Tubulin-specific chaperone A from Saccharomycetales poses a mixed chemical problem. This largely helical site sets flexible arginines and lysines among acidic residues and a few greasy side chains, so a binder has to bury hydrophobic surface without stranding charges away from water. The binder here is a nanobody. All structures and outcomes come from computation, and none is measured in the laboratory.

Target sequence: MAPSKLDIKVKALQRLLREKTYYAKELDKQQKHLDSMKAGEGDEYEIKKQSELVAESKRMIPELEKKIETHKMELRKILDEYKGDENTELARRLI

Starting nanobody: QVQLVESGGGLVQAGASLRLSCAASGSIDDDSLYLLGWYRQAPGKQRELVAAILSGDVGINYADSVKGRFTISRDRAKNMVYLQMNSLKPEDTAVYYCNFLDLSDDGNDDSWGQGTQVTVSS

The predicted pose of the binder on its target:
């Protein structure tokens, strides 16, 4: 049986949410590492490199948030038109 | 596996306040994707979202019908979730459920409490 349009969109949104959680966690780790280097005797070149990693991670989160909002809007449209027998509870929790 | 126990429901008059509590037992991985919050079900109606926290308290969603009146909060040290309900209306009458939904993989793991009755008389 092929997955439904509803199921496909729910899973796509979940994947984006998991990805955002991953990058938020990585940013936290990268920031703590940077703070540790600045508090210690960290090399200035290595501090600059770590700062660039933190900046790149910070850029990724707003991009993911935009994708997440687009997918939420698409899922809302599916739910508004939905006439099938599938359980829509999970979908409604995510929007 | 997370277990949830609600308390704080009761019978109150319109305009009153109640605070619901949910004790969570078991491990919640703060690094995972999950929803933790409150749902309610009135007789003859489908269960609906009231308020939920997305992982690590990063996002909070409220149903439109409760915005400005209800506040969800979490005490991580005590592993508690609260729902402060102010300016209660008869239409808030329902069984209120605490819910933990693990979204970290495709095999979503859904845990519900037993529910606590809230009745608001006019």

Numbering runs sequentially along each chain, without an antibody scheme. Target residues are always marked as such, and all others belong to the nanobody. Each design is made from the current lead, initially the starting nanobody, and compared with it.

## Design 1

Problem: What happens with Ser32→Thr in CDR1 and Leu103→Gly in CDR3?

Solution: The predicted loss is large, and neither substitution is kept. In the lead, Ser32 grazes target Thr21 and the Leu103 backbone hydrogen-bonds to target Arg18. The variant cannot be placed reliably. Glycine may loosen CDR3, though its effect cannot be separated from the threonine's.

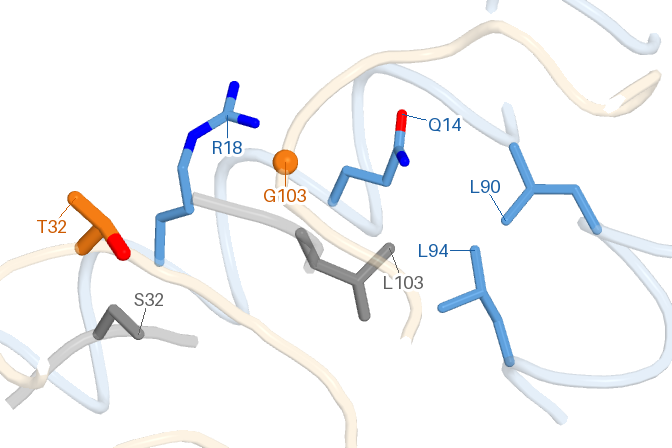
Leu103→Gly and Ser32→Thr, with old side chains gray, new ones orange, and target Gln14, Arg18, Leu90 and Leu94 blue. Each close-up shows one of several predicted models, with close polar atoms joined by dashes; some don't hold up in repeat predictions, and the text doesn't count them.

## Design 2

Problem: How do Ser32→Asn and Tyr34→Phe in CDR1 fare with Val58→Gly in CDR2?

Solution: Predicted binding is improved, and this becomes the current lead. Position 32 still grazes target Thr21, position 34 has no lasting contact either way, and Gly58 gives up a faint touch on target Lys20. Framework Arg47 also loses its salt bridge to target Glu89. These contacts do not explain the gain.

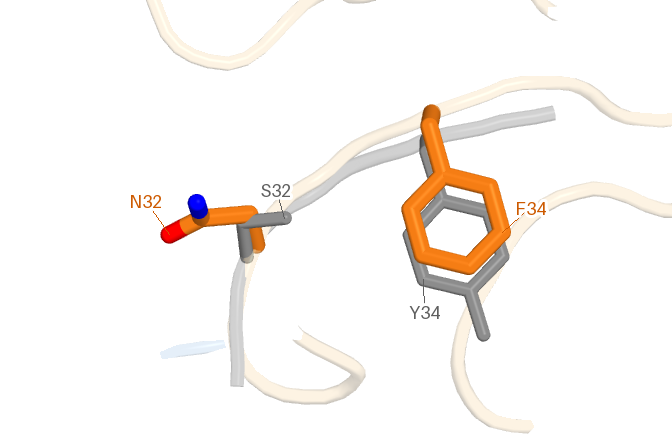
Ser32→Asn and Tyr34→Phe, with no target residue near enough to draw.

## Design 3

Problem: What follows from Leu101→Asn, Asp105→Glu and Asp110→Asn in CDR3?

Solution: The modelled interface deteriorates, so the lead stands. Asn101 still rests against target Arg93, and Glu105 adds a backbone hydrogen bond to target Gln14. However, neutral Asn110 forfeits the salt bridge to target Arg93, and Asn108 loses its hydrogen bond to target Gln14. Those losses may outweigh the new contacts.

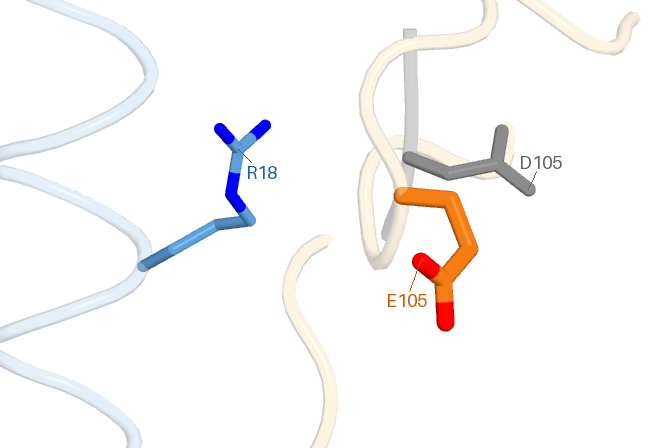
Asp105→Glu beside target Arg18.

## Design 4

Problem: What does Gly56→Pro do in CDR2?

Solution: It brings a predicted gain and is carried forward. Proline lightly touches target Thr21 where glycine had no stable contact, and Asn32 gains a hydrogen bond to target Lys25. The proline ring restricts the backbone and may hold the loop in a useful shape.

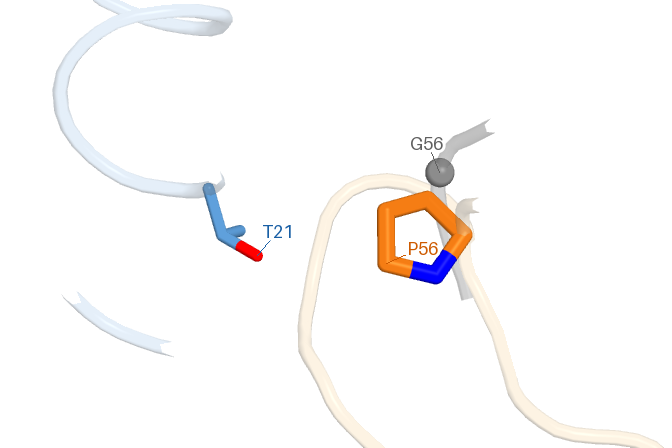
Gly56→Pro beside target Thr21.

## Design 5

Problem: How does the lead respond to Ala52→Asp and Asn61→Trp in CDR2, plus Asp106→Gln in CDR3?

Solution: Predicted binding is reduced, and all three are dropped. Asp52 makes a new salt bridge to target Arg93. Against that, Trp61 loses asparagine's hydrogen bond to the backbone of target Arg92, and Gln106 loses the salt bridge to target Arg18. The new charge pair apparently cannot compensate.

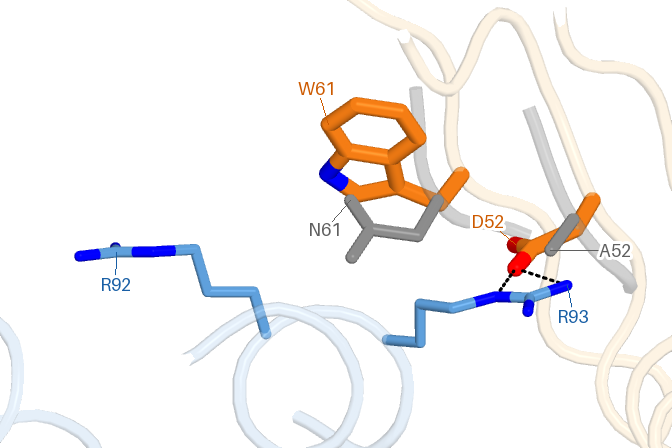
Asn61→Trp and Ala52→Asp with target Arg92 and Arg93.

## Design 6

Problem: What comes of Asp31→Ser and Leu35→Phe in CDR1 together with Leu103→Pro?

Solution: The modelled interface deteriorates sharply, and the lead stays. In the lead, Asp31 lies against target Lys25 and Leu35 against target Arg93, but the variant has no dependable placement. Proline could distort the backbone that bonds to target Arg18, or phenylalanine could crowd its neighbors.

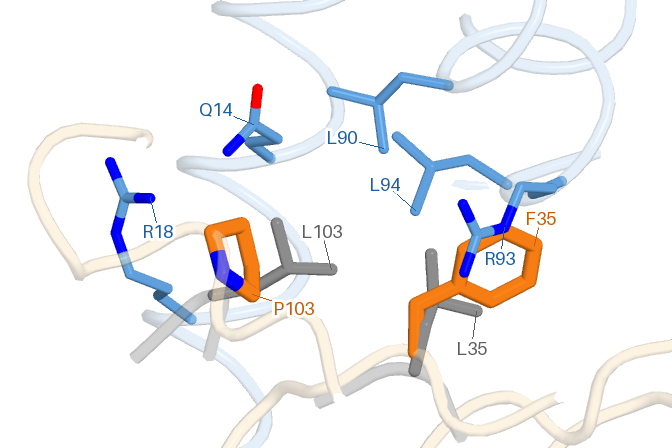
Leu103→Pro and Leu35→Phe laid onto the earlier pose, with target Gln14, Arg18, Leu90, Arg93 and Leu94.

## Design 7

Problem: What is the effect of Leu54→Arg in CDR2 with Leu103→Asn?

Solution: A large predicted loss rules the pair out. Leu54 brushes target Leu94 in the lead, and Leu103 bonds through its backbone to target Arg18. No trustworthy complex emerges for the variant. Both substitutions put polar groups near target leucines, so either could be responsible.

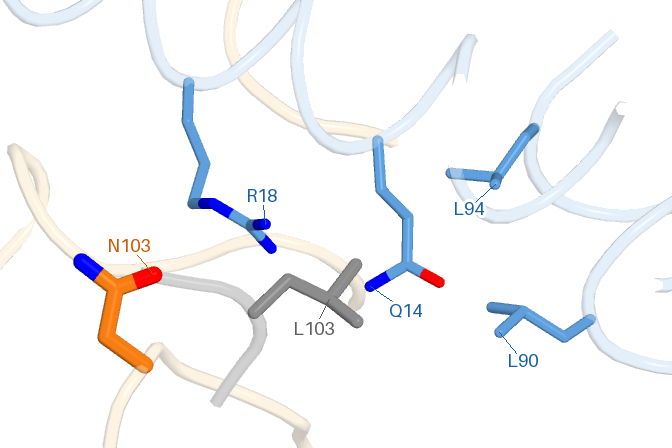
Leu103→Asn laid onto the earlier pose, with target Gln14, Arg18, Leu90 and Leu94.

## Design 8

Problem: How do Gly59→Leu in CDR2 and Gly107→Asp in CDR3 fare?

Solution: The modelled interface improves, and both join the current lead. Leu59 meets target Ile95 where glycine offered nothing, while position 107 remains without a partner. Leu54 settles against target Leu94, Pro56 against target Thr21, and the Leu103 backbone bonds to target Gln14. Added hydrophobic burial plausibly outweighs the contacts that Tyr39 and Asn99 lose with target Arg93.

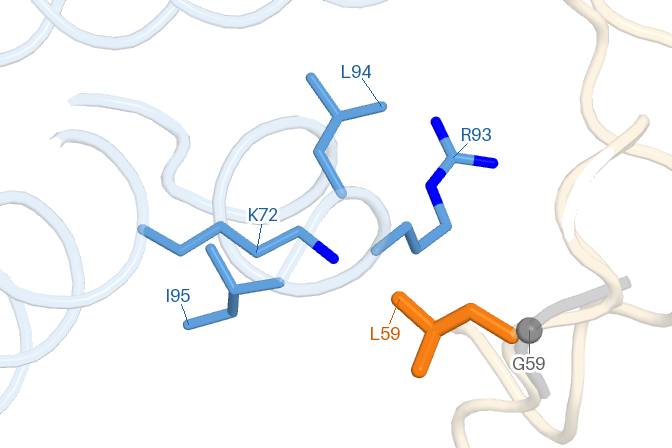
Gly59→Leu with target Lys72, Arg93, Leu94 and Ile95.

## Design 9

Problem: What happens with Leu33→Val in CDR1 and Asp57→Ala in CDR2?

Solution: The result is a predicted loss, and neither is kept. The nanobody shifts: Val33 leaves target Leu17 for target Thr21 and Tyr22, while Ala57 nestles against target Thr21, Ala24 and Lys25. Asp29, Asp31 and Asn32 all lose hold of target Lys25, which may cost more than the new arrangement returns.

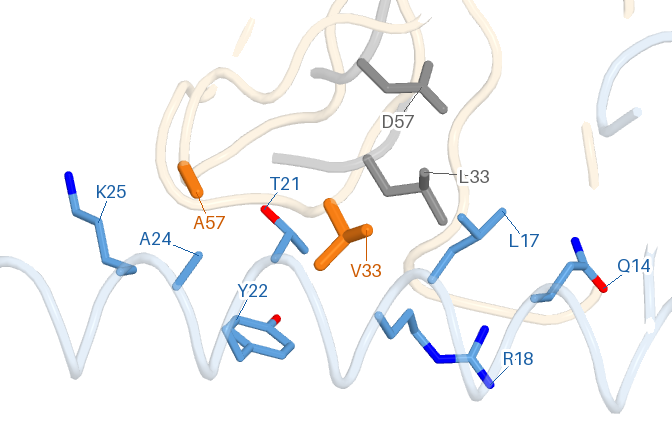
Leu33→Val and Asp57→Ala with target Leu17, Arg18, Thr21, Tyr22, Ala24 and Lys25.

## Design 10

Problem: What does Asp105→Gly do alone?

Solution: Predicted binding is essentially unchanged, and the lead stays. Aspartate only skims target Gln14 and Arg18, whereas glycine makes a backbone hydrogen bond to that arginine. The acidic side chain seems dispensable.

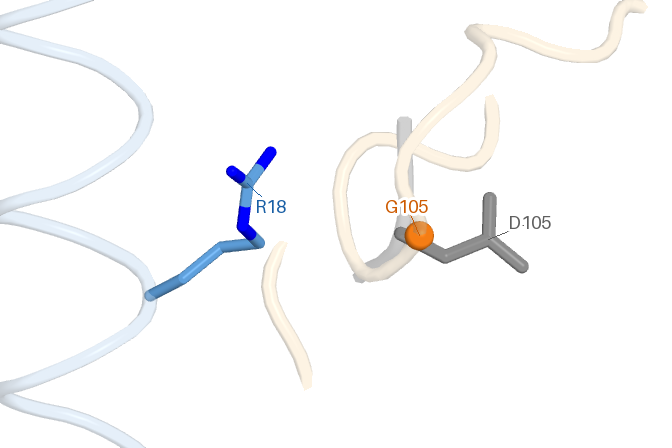
Asp105→Gly beside target Arg18.

## Design 11

Problem: What about Asn108→Gly, also in CDR3?

Solution: Predicted binding is reduced, so Asn108 remains. Its hydrogen bond to target Gln14 disappears with nothing in its place. An amide can both donate and accept hydrogen bonds with glutamine, and this lone substitution suggests that the pairing matters.

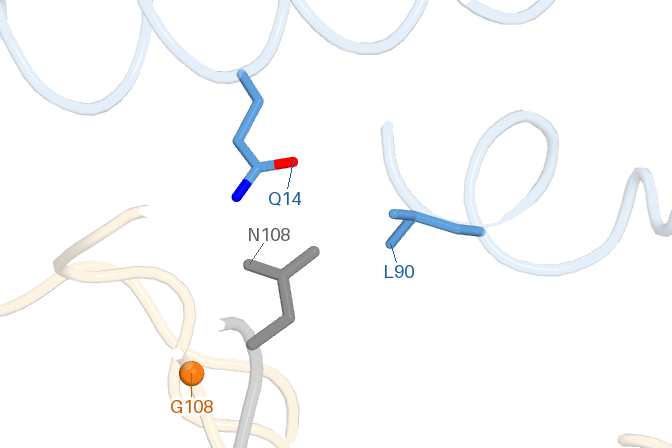
Asn108→Gly with target Gln14 and Leu90.

## Design 12

Problem: What follows from Leu59→Phe, Leu103→Ile, Asp105→Ser and Asp106→Phe?

Solution: Predicted binding is greatly reduced, and none is retained. In the lead, Leu59 contacts target Ile95, Leu103 fits against target Gln14 and Leu90, and Asp106 pairs with target Arg18. The variant's position is too uncertain to assign contacts. Isoleucine branches closer to the backbone and may fit poorly, but the other substitutions obscure the cause.

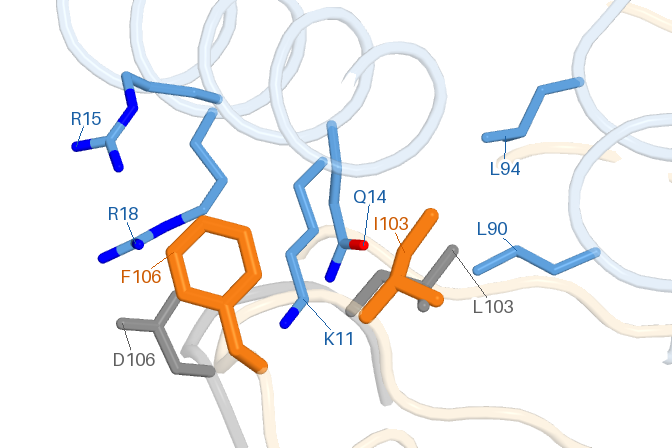
Leu103→Ile and Asp106→Phe with target Lys11, Gln14, Arg15, Arg18, Leu90 and Leu94.

## Design 13

Problem: How does the lead respond to Leu35→Val and Leu59→Glu?

Solution: There is a large predicted loss, and both are dropped. Val35 still contacts target Arg93, while Glu59 trades packing against target Ile95 for a salt bridge to target Lys72. Leu54 also leaves target Leu94, and Leu103 loses its bond to target Gln14. A charge pair seems a poor replacement for this hydrophobic patch, though valine may contribute.

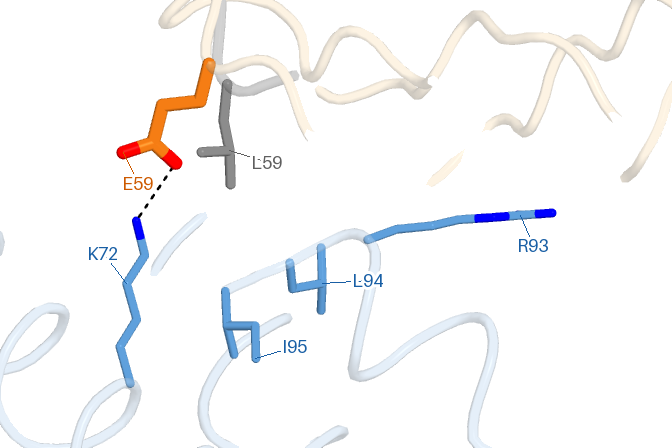
Leu59→Glu with target Lys72, Arg93, Leu94 and Ile95.

## Design 14

Problem: What comes of Asp31→Arg, Ala52→Gly, Asp105→Gly and Asp109→Thr, spread across the three CDRs?

Solution: A predicted gain makes this the current lead. Arg31 stays against target Lys25 and adds a salt bridge to target Asp28. Gly105 bonds through its backbone to target Arg18, although Asp106 loses its salt bridge there. Positions 52 and 109 still have little or no contact. Since Asp105→Gly alone is neutral, arginine's long, positive side chain is a likely contributor, but it is not tested separately.

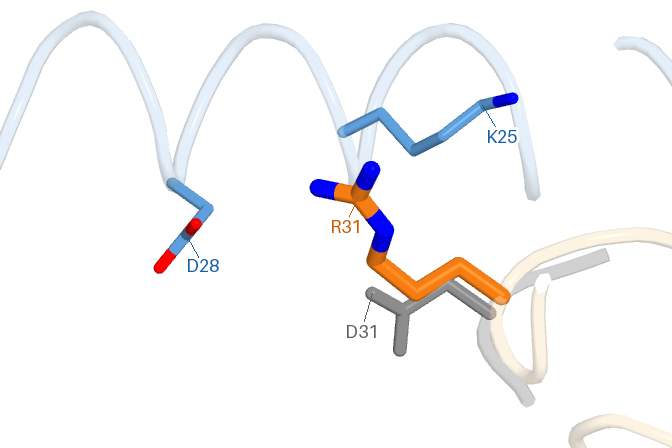
Asp31→Arg with target Lys25 and Asp28.

## Design 15

Problem: How do Asp29→Gly and Leu36→Ile in CDR1 fare with Gly52→Tyr and Asn61→Ala?

Solution: The modelled interface deteriorates, and the lead stands. Tyr52 gains packing against target Arg93, but Gly29 cannot keep the salt bridge to target Lys25. Light contacts at positions 36 and 61 vanish, and Leu59 leaves target Ile95. Any of these losses could matter.

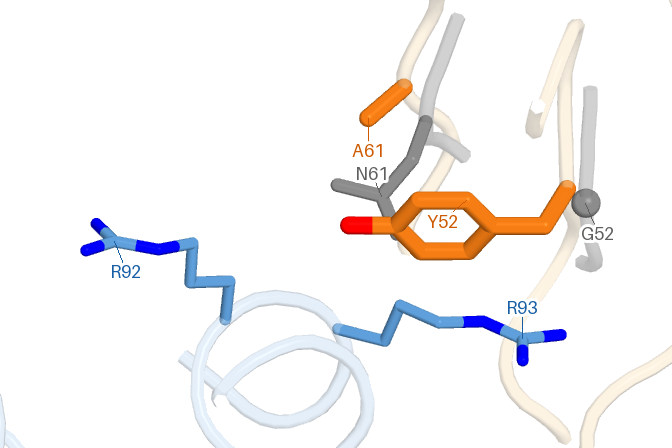
Gly52→Tyr and Asn61→Ala with target Arg92 and Arg93.

## Design 16

Problem: What is the effect of Arg31→Tyr, Ile53→Asp and Ser104→Trp, one in each CDR?

Solution: Predicted binding is sharply reduced, and none is kept. Tyr31 stays against target Lys25 but lacks the charge to pair with target Asp28, and Asp53 loses a faint touch on target Arg93. Trp104 leans on target Arg18 while neighboring Leu103 loses its packing with target Gln14 and Leu90, perhaps displaced by the bulky ring.

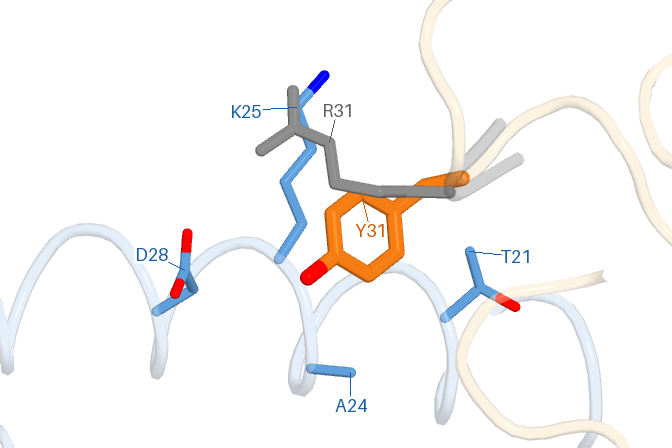
Arg31→Tyr with target Thr21, Ala24, Lys25 and Asp28.

## What the target wants

Design 14 is the best overall, with a confidently modelled interface and a large predicted gain over the start. It carries Asp31→Arg, Ser32→Asn, Tyr34→Phe, Ala52→Gly, Gly56→Pro, Val58→Gly, Gly59→Leu, Asp105→Gly, Gly107→Asp and Asp109→Thr.

Final nanobody: QVQLVESGGGLVQAGASLRLSCAASGSIDDRNLFLLGWYRQAPGKQRELVAGILSPDGLINYADSVKGRFTISRDRAKNMVYLQMNSLKPEDTAVYYCNFLDLSGDDNTDSWGQGTQVTVSS

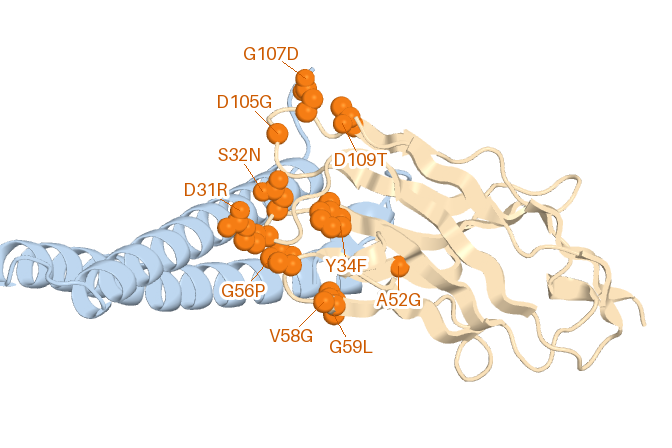
The final complex, with the target pale blue, the nanobody pale orange and substituted side chains as orange spheres.

The predictions favor aliphatic side chains on the hydrophobic patches: Leu33 on target Leu17, Leu54 on target Leu94, Leu59 on target Ile95 and Leu103 on target Leu90. Rigid Pro56 sits against target Thr21, while Leu35 and framework Leu49 and Tyr39 engage target Arg93.

Around these, they favor matched polar partners: acidic Asp29 and the amide Asn32 for target Lys25, basic Arg31 for target Asp28, and the amide Asn108 for target Gln14. Position 105 needs no side chain to bond with target Arg18.

They argue against removing Asn108 and, less directly, against a charge at position 59 or pulling CDR1 off target Lys25. Every design that replaces Leu103 loses a reliable pose, although each carries other substitutions too. A new salt bridge offers no assurance of a predicted gain when existing packing or hydrogen bonds are given up for it.